Reading a minibinder's interface with RaiA

The surface this binder covers is a mostly helical patch where hydrophobic side chains lie among lysines and arginines. It belongs to the ribosome-associated translation inhibitor RaiA from Candidatus Saccharibacteria, and the binder is a three-helix minibinder of 63 residues.

Target sequence: MIEKIDISGSNYKVEESFQKYATKRIGKLDRYLPRGNKKDVVAKIVVTEVNRSHGNKYEISVAMEIPGGKVIAAKDECSNVFAGIDILEAKLTGQIRRYKIESNPHLRKNPFMRLFHRDK

Starting binder: GPGDLTPEEAQIIAEGAAELRAMKSPEFIQEIKDFIRNFAPEHVRPVVERVVNEVLDEIAAEQ

Folding the sequences together gives this model.
Amino acid sequence: MIEKIDISGSNYKVEESFQKYATKRIGKLDRYLPRGNKKDVVAKIVVTEVNRSHGNKYEISVAMEIPGGKVIAAKDECSNVFAGIDILEAKLTGQIRRYKIESNPHLRKNPFMRLFHRDK
Amino acid sequence: GPGDLTPEEAQIIAEGAAELRAMKSPEFIQEIKDFIRNFAPEHVRPVVERVVNEVLDEIAAEQ
């Protein structure tokens, strides 16, 4: 679990239920990272209530500093902040996957890589 | 759904297993297994993991 997670609101009161959910979902992303580097992972989550007459009321951004000093980031506009966290977790998982392939060329020689990109 | 492999997917998996046997490097094969467990599409993941485990077991038995 990522130990250094900062969750804040901009024009939004962060409720305990959201804080627990976001910490659980985003905090588990360190499972994809090398064990020796997990203590250096920092995540910052900002929820902003946007003033809209109709449509999505919230913007959620997540930034993560991962090993090697690389920063990955994602944002999503949503009407349900819990659903927004799910979307952001998926987006960040994809970025971590690409980072691992880029940082380990042997994974590019993985004979099963053709299974990952069938629908293009 | 899960367990539904196309003929092309099944062929990729069979060829991949042969390539892993030729590698004969448990450490590299384990890295591939960990990557599959974390990131492979759900419908192929169990089959590929089982095949990779079989290759690892074969290599260990040859020692």

Every structure and binding outcome here is computed, and none is measured. Each variant is made from, and compared with, the best design so far, called the template. Mutations are always in the binder.

Is there any binding penalty from E9W+P41V?

Prediction: Yes, a large one. E9 in helix 1 lies against target L115 and forms a salt bridge with target R118, while loop residue P41 rests on target F116. The variant has no reliable bound structure, so either the lost charge or the altered loop could be responsible.

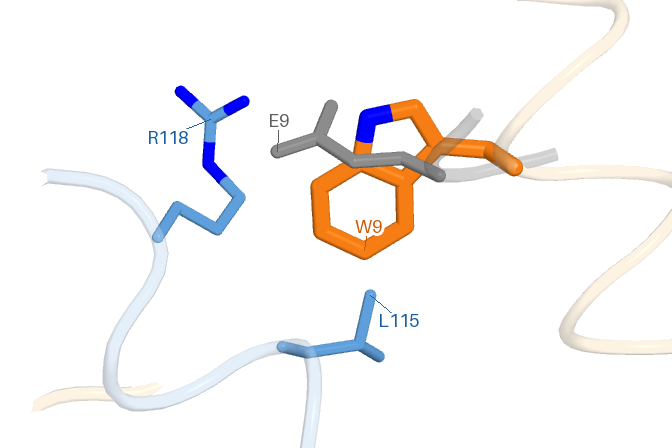
E9W overlaid on the template's pose near target L115 and R118, with the old side chain gray, the new one orange and target residues blue. Throughout, dashed lines are the polar contacts of just the one model drawn; only those that persist from model to model count as bonds in the text.

Compared with the template, does E19H improve binding?

Prediction: Yes, binding improves. E19 in helix 1 touches only target P111. Histidine keeps that contact and also packs against and hydrogen-bonds to target N110, which plausibly explains the gain, although several other contacts shift too. E19H joins the template.

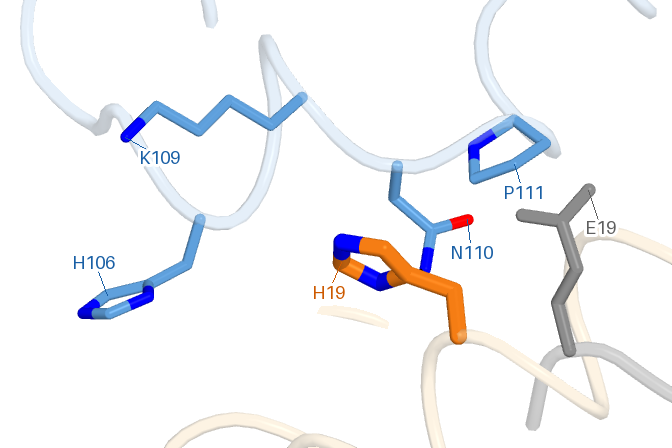
E19H beside target H106, K109, N110 and P111.

Does E15D strengthen binding?

Prediction: No, binding stays about the same. At this helix 1 position, both acids touch target P111 and form a salt bridge with target R114, so the shorter one seems to do the same job. The template keeps E15.

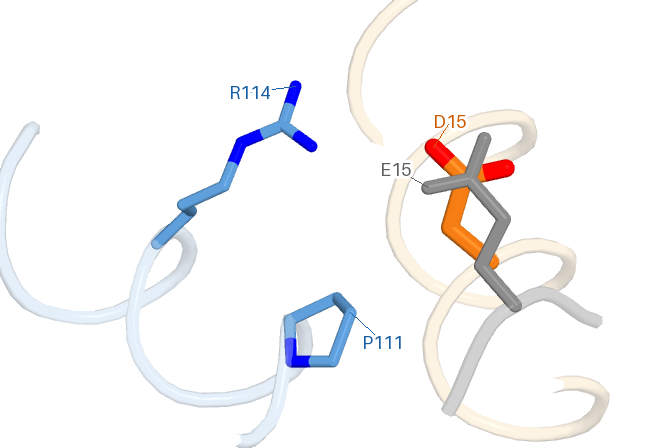
E15D with target P111 and R114.

Is F39Y an upgrade over the template?

Prediction: No, it is a steep downgrade. F39 in helix 2 nestles among target Y32, T93, R97, K100 and F116. Tyrosine adds only a hydroxyl, yet the binder can no longer be placed with confidence. The site may lack room or a hydrogen-bond partner for that group.

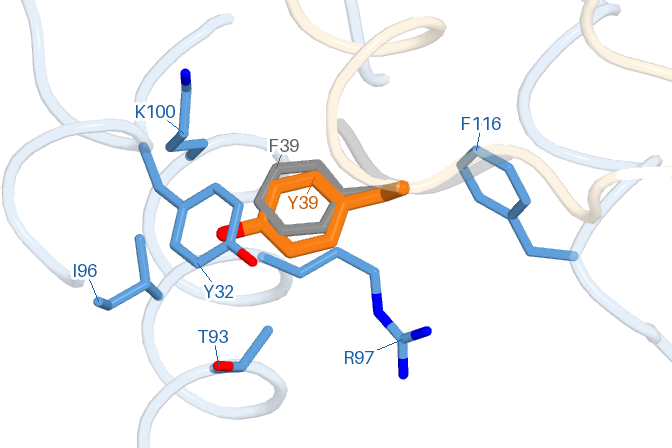
F39Y overlaid on the template's pose among target Y32, T93, R97, K100 and F116.

What consequence does F35R+V48Y have for binding?

Prediction: Binding becomes much weaker. F35 in helix 2 is surrounded by target R97, K100, I101, L107, M113 and F116, and V48 in helix 3 meets target F112. No dependable complex emerges. Arginine would bring positive charge into a greasy, positively edged site, and tyrosine might crowd target F112, but their effects cannot be separated.

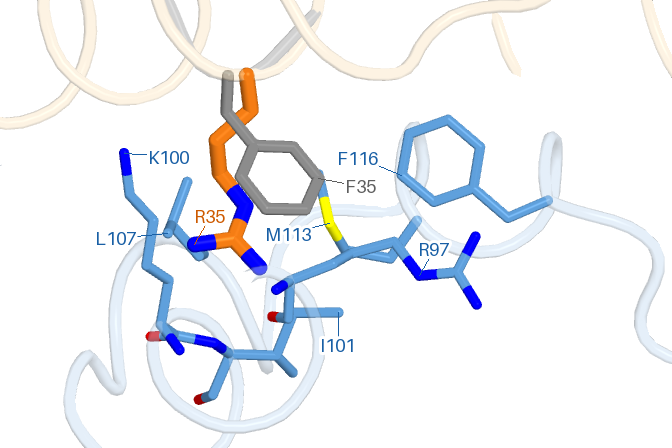
F35R overlaid on the template's pose among target R97, K100, I101, L107, M113 and F116.

Should F28D+P41K be avoided?

Prediction: Yes, binding drops sharply. F28 in helix 2 leans on target H106, and P41 on target F116. Both rings give way to charged side chains, and the variant's placement is too uncertain to show which change matters.

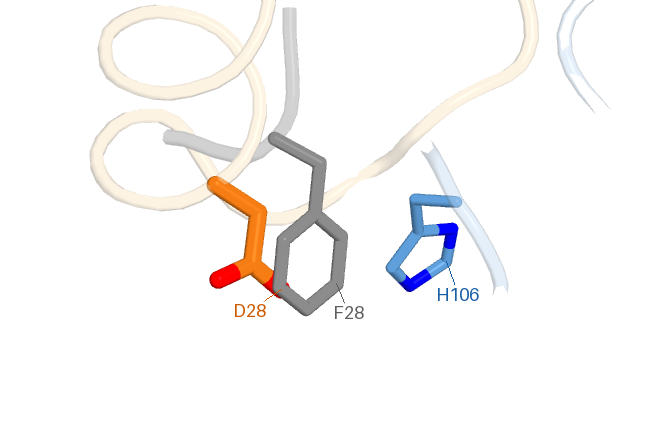
F28D next to target H106.

Does L20V carry a binding penalty?

Prediction: None, and no bonus either. Valine still reaches target F112 from helix 1, as leucine does, so a smaller hydrophobic group appears sufficient. L20 stays in the template.

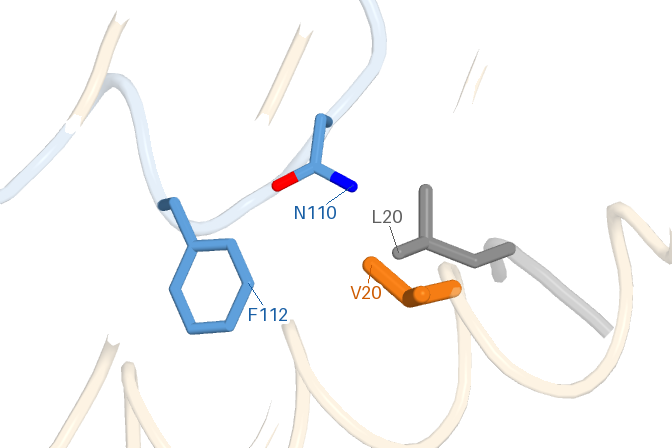
L20V near target N110 and F112.

Does the E15W version bind better than the template?

Prediction: No, binding is on a par. Tryptophan keeps the contact with target P111 but gives up the salt bridge to target R114. Either that bridge contributes little or the large ring makes up for it. E15 is retained.

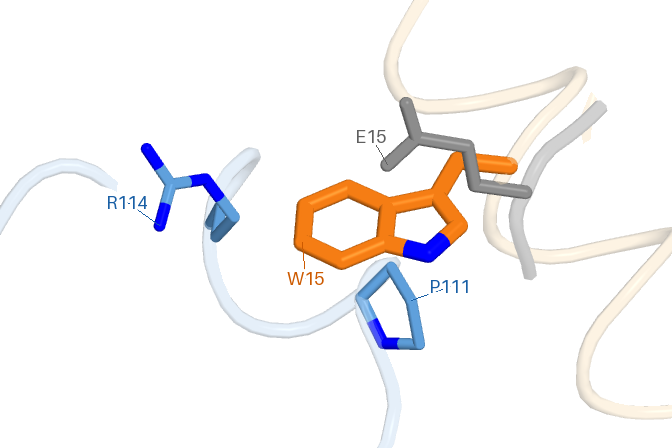
E15W with target P111 and R114.

Does H19D+E31N strengthen binding?

Prediction: No, binding gets far weaker. In the template, H19 hydrogen-bonds to target N110, and E31 in helix 2 to target N104. The shorter replacements may fail to reach these partners, though there is no trustworthy structure to confirm it.

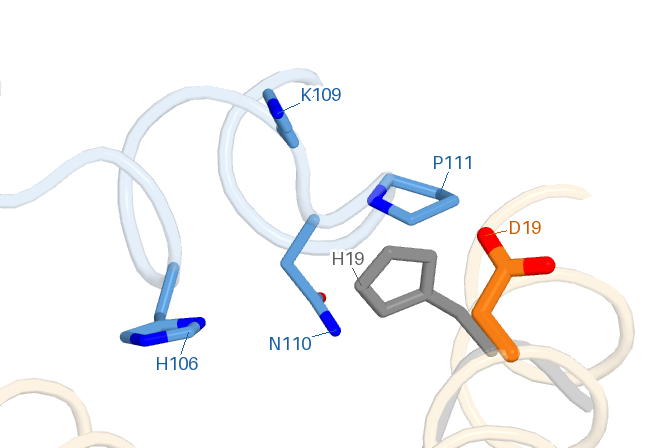
H19D overlaid on the template's pose near target H106, K109, N110 and P111.

Is E9D+L20E an upgrade for binding?

Prediction: No, it is a major downgrade. E9 touches target L115 and L20 touches target F112, while the variant finds no convincing position. A charge against the target's aromatic ring is the likelier problem, given that valine is tolerated at 20, but E9D may contribute.

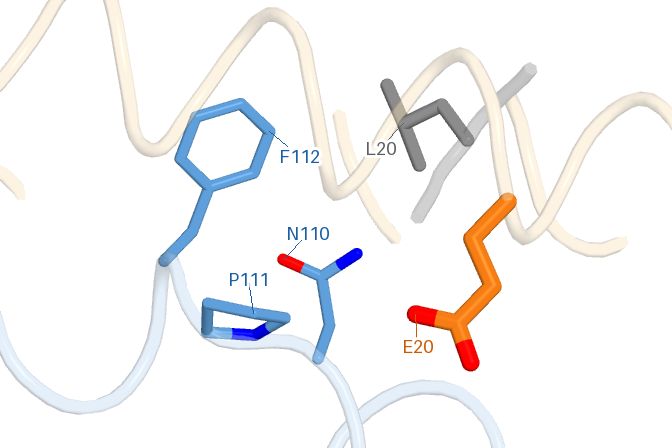
L20E overlaid on the template's pose near target N110, P111 and F112.

What does E31A+I32R do to binding?

Prediction: Binding becomes much weaker. Alanine cannot make E31's hydrogen bond to target N104, and arginine puts a long, charged chain where I32 in helix 2 fits against target L107, N110 and F112. Either could explain why no clear binding mode remains.

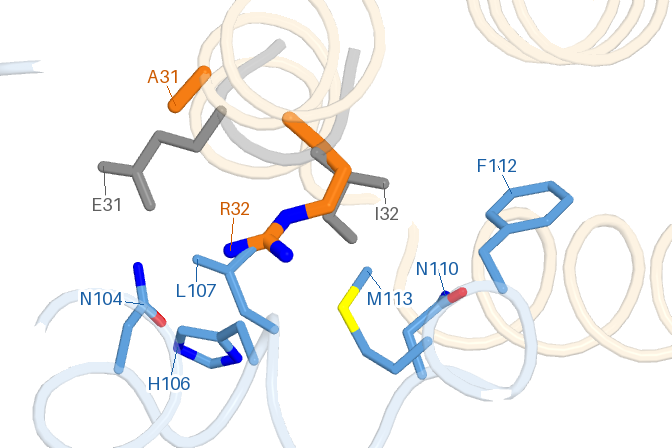
E31A+I32R overlaid on the template's pose near target N104, L107, N110 and F112.

Should I36V be avoided?

Prediction: Not necessarily; it is neutral. I36 in helix 2 contacts target F112 and F116, whereas valine only grazes the latter. Isoleucine's full bulk seems dispensable, but the template is unchanged.

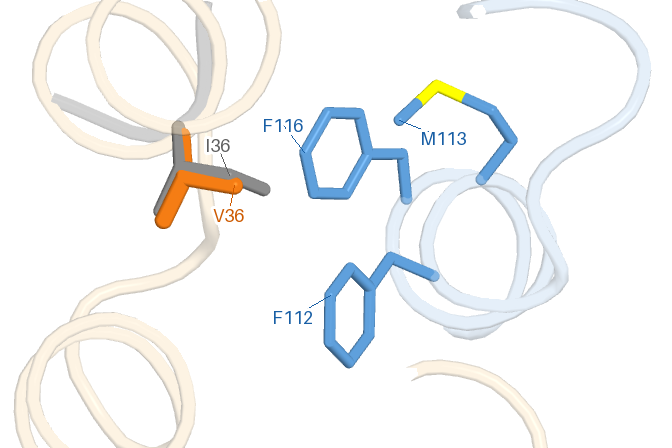
I36V with target F112, M113 and F116.

Any binding penalty from I36L+A40W?

Prediction: Yes, a heavy one. I36 and the loop residue A40 both lie against target F116, and the variant's contacts cannot be read reliably. Tryptophan in an alanine-sized space is the more obvious suspect, although leucine's different branching is not tested alone.

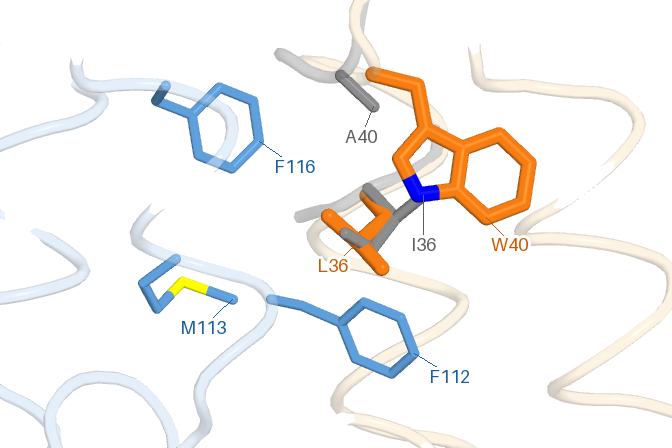
I36L+A40W with target F112, M113 and F116.

Set against the template, does L20F+V44A improve binding?

Prediction: No, binding declines greatly. L20 meets target F112, while V44 in helix 3 only brushes target L115. The variant does not dock convincingly. Phenylalanine may be too large at 20, or alanine may loosen the binder's own packing.

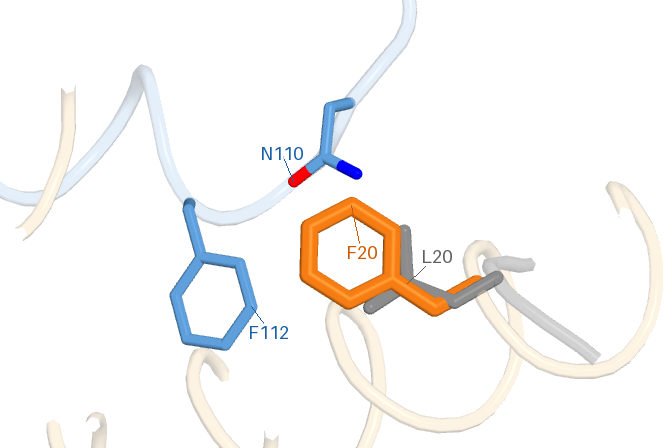
L20F near target N110 and F112.

Does D34K strengthen binding?

Prediction: No, binding stays about the same. Neither side chain makes a lasting target contact from this helix 2 position, which may be why reversing the charge matters little. Binder I32 loses its contact with target F112 at no evident cost. D34 stays.

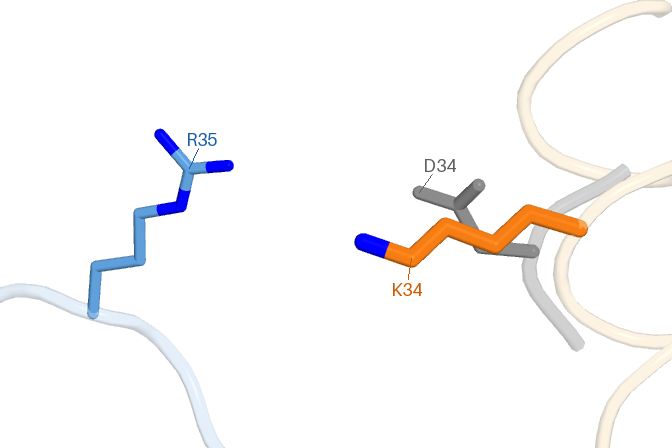
D34K near target R35.

Is F28D+N38H an upgrade over the template?

Prediction: Yes, a large upgrade. D28 stays against target H106 and adds a hydrogen bond that phenylalanine's side chain cannot make. H38, also in helix 2, touches target Y32 as asparagine does. Binder Q30 and E31 now reach target R35, with E31 hydrogen-bonding to its backbone, while binder I13 loses target F112.

Both mutations enter the template, and neither can take sole credit. Since F28D also appears in the unsuccessful F28D+P41K, suspicion there shifts toward P41K.

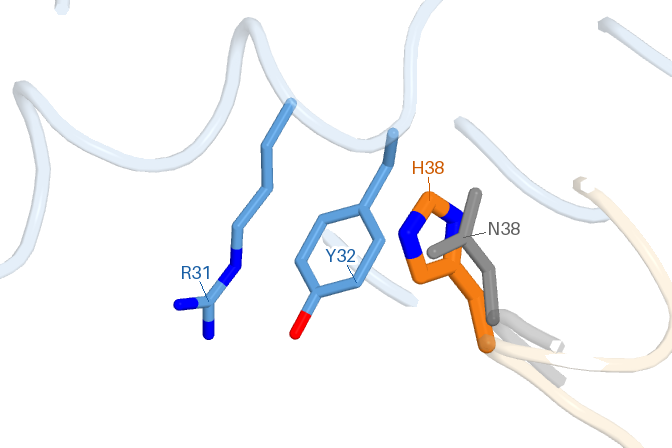
N38H beside target R31 and Y32.

What consequence does F35I+F39D have for binding?

Prediction: Binding becomes far weaker. I35 keeps target I101, M113 and F116 but loses target R97, K100 and L107. Where F39 contacts target Y32, R97 and F116, aspartate merely skims the last. The contacts with target R35 also vanish. The two rings apparently fill space that smaller side chains cannot, even with a charge opposite to that of the target's nearby arginines.

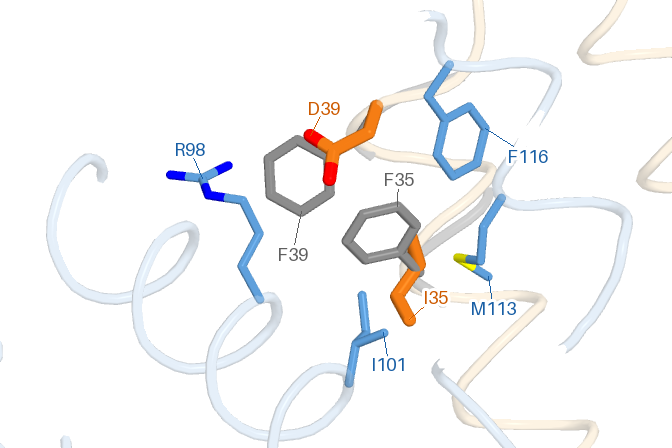
F35I+F39D near target R98, I101, M113 and F116, with the template overlaid on the variant's pose.

Should E15I+H19F be avoided?

Prediction: Yes, binding drops. I15 keeps target P111 but loses the salt bridge to target R114. F19 lies against target K109, N110 and P111 without histidine's hydrogen bond, and binder I32 loses touch with target N110. Because E15W sheds the same salt bridge harmlessly, the missing hydrogen bond is the likelier cause.

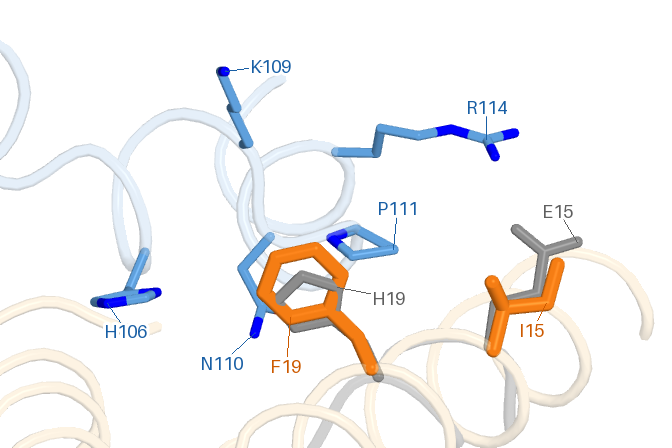
E15I+H19F with target K109, N110, P111 and R114.

Is there a binding penalty from D4G+I36A?

Prediction: None; it is a bonus. Loop position 4 has no persistent target contact before or after. A36 keeps target F116 and gives up target F112. Meanwhile, binder I13 gains contacts with target F112 and L115, and the backbone of binder G16 hydrogen-bonds to target N110. Trimming further than valine may let helix 1 settle closer, though D4G could play a part. Both mutations are kept.

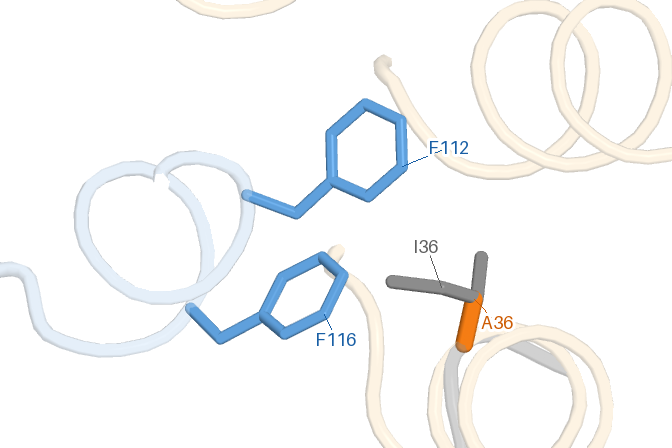
I36A with target F112 and F116.

The best design overall is therefore D4G+E19H+F28D+I36A+N38H. It is predicted to bind far better than the start, with a confidently modelled interface.

Final binder: GPGGLTPEEAQIIAEGAAHLRAMKSPEDIQEIKDFARHFAPEHVRPVVERVVNEVLDEIAAEQ

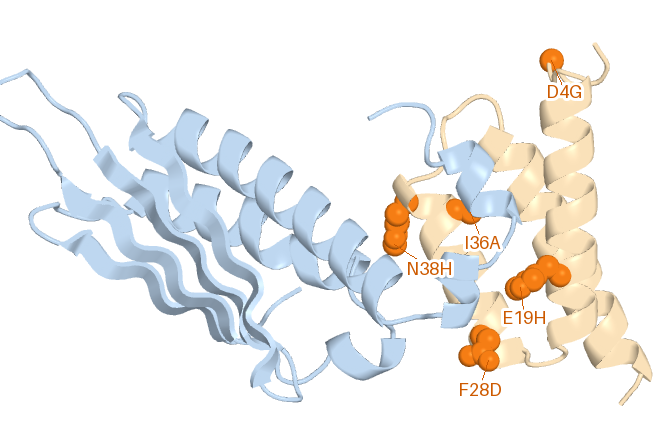
The whole final complex, with the target pale blue, the binder pale orange and side chains that differ from the start as orange spheres.

The predictions favor a closely fitted hydrophobic center. Binder F35 and F39 carry much of it, and every variant that replaces either fares far worse. Target F112 and L115 are covered by aliphatic side chains at binder positions 12, 13, 20, 32, 44, 48 and 52, with leucine or valine serving at 20. Around target F116, the favored residues are compact: binder A36, A40 and P41.

At the rim, the predictions favor hydrogen-bonding groups: binder H19 for target N110, and binder D28 for target H106, introduced together with H38 against target Y32. Binder E31 reaches the backbone of target R35, while binder positions 15 and 34 tolerate some change. The predictions argue against tyrosine at binder position 39. Less certainly, since these mutations come in pairs, they also argue against charge at 20, 32, 35 or 39, large rings at 20, 40 or 48, and replacing H19 or P41.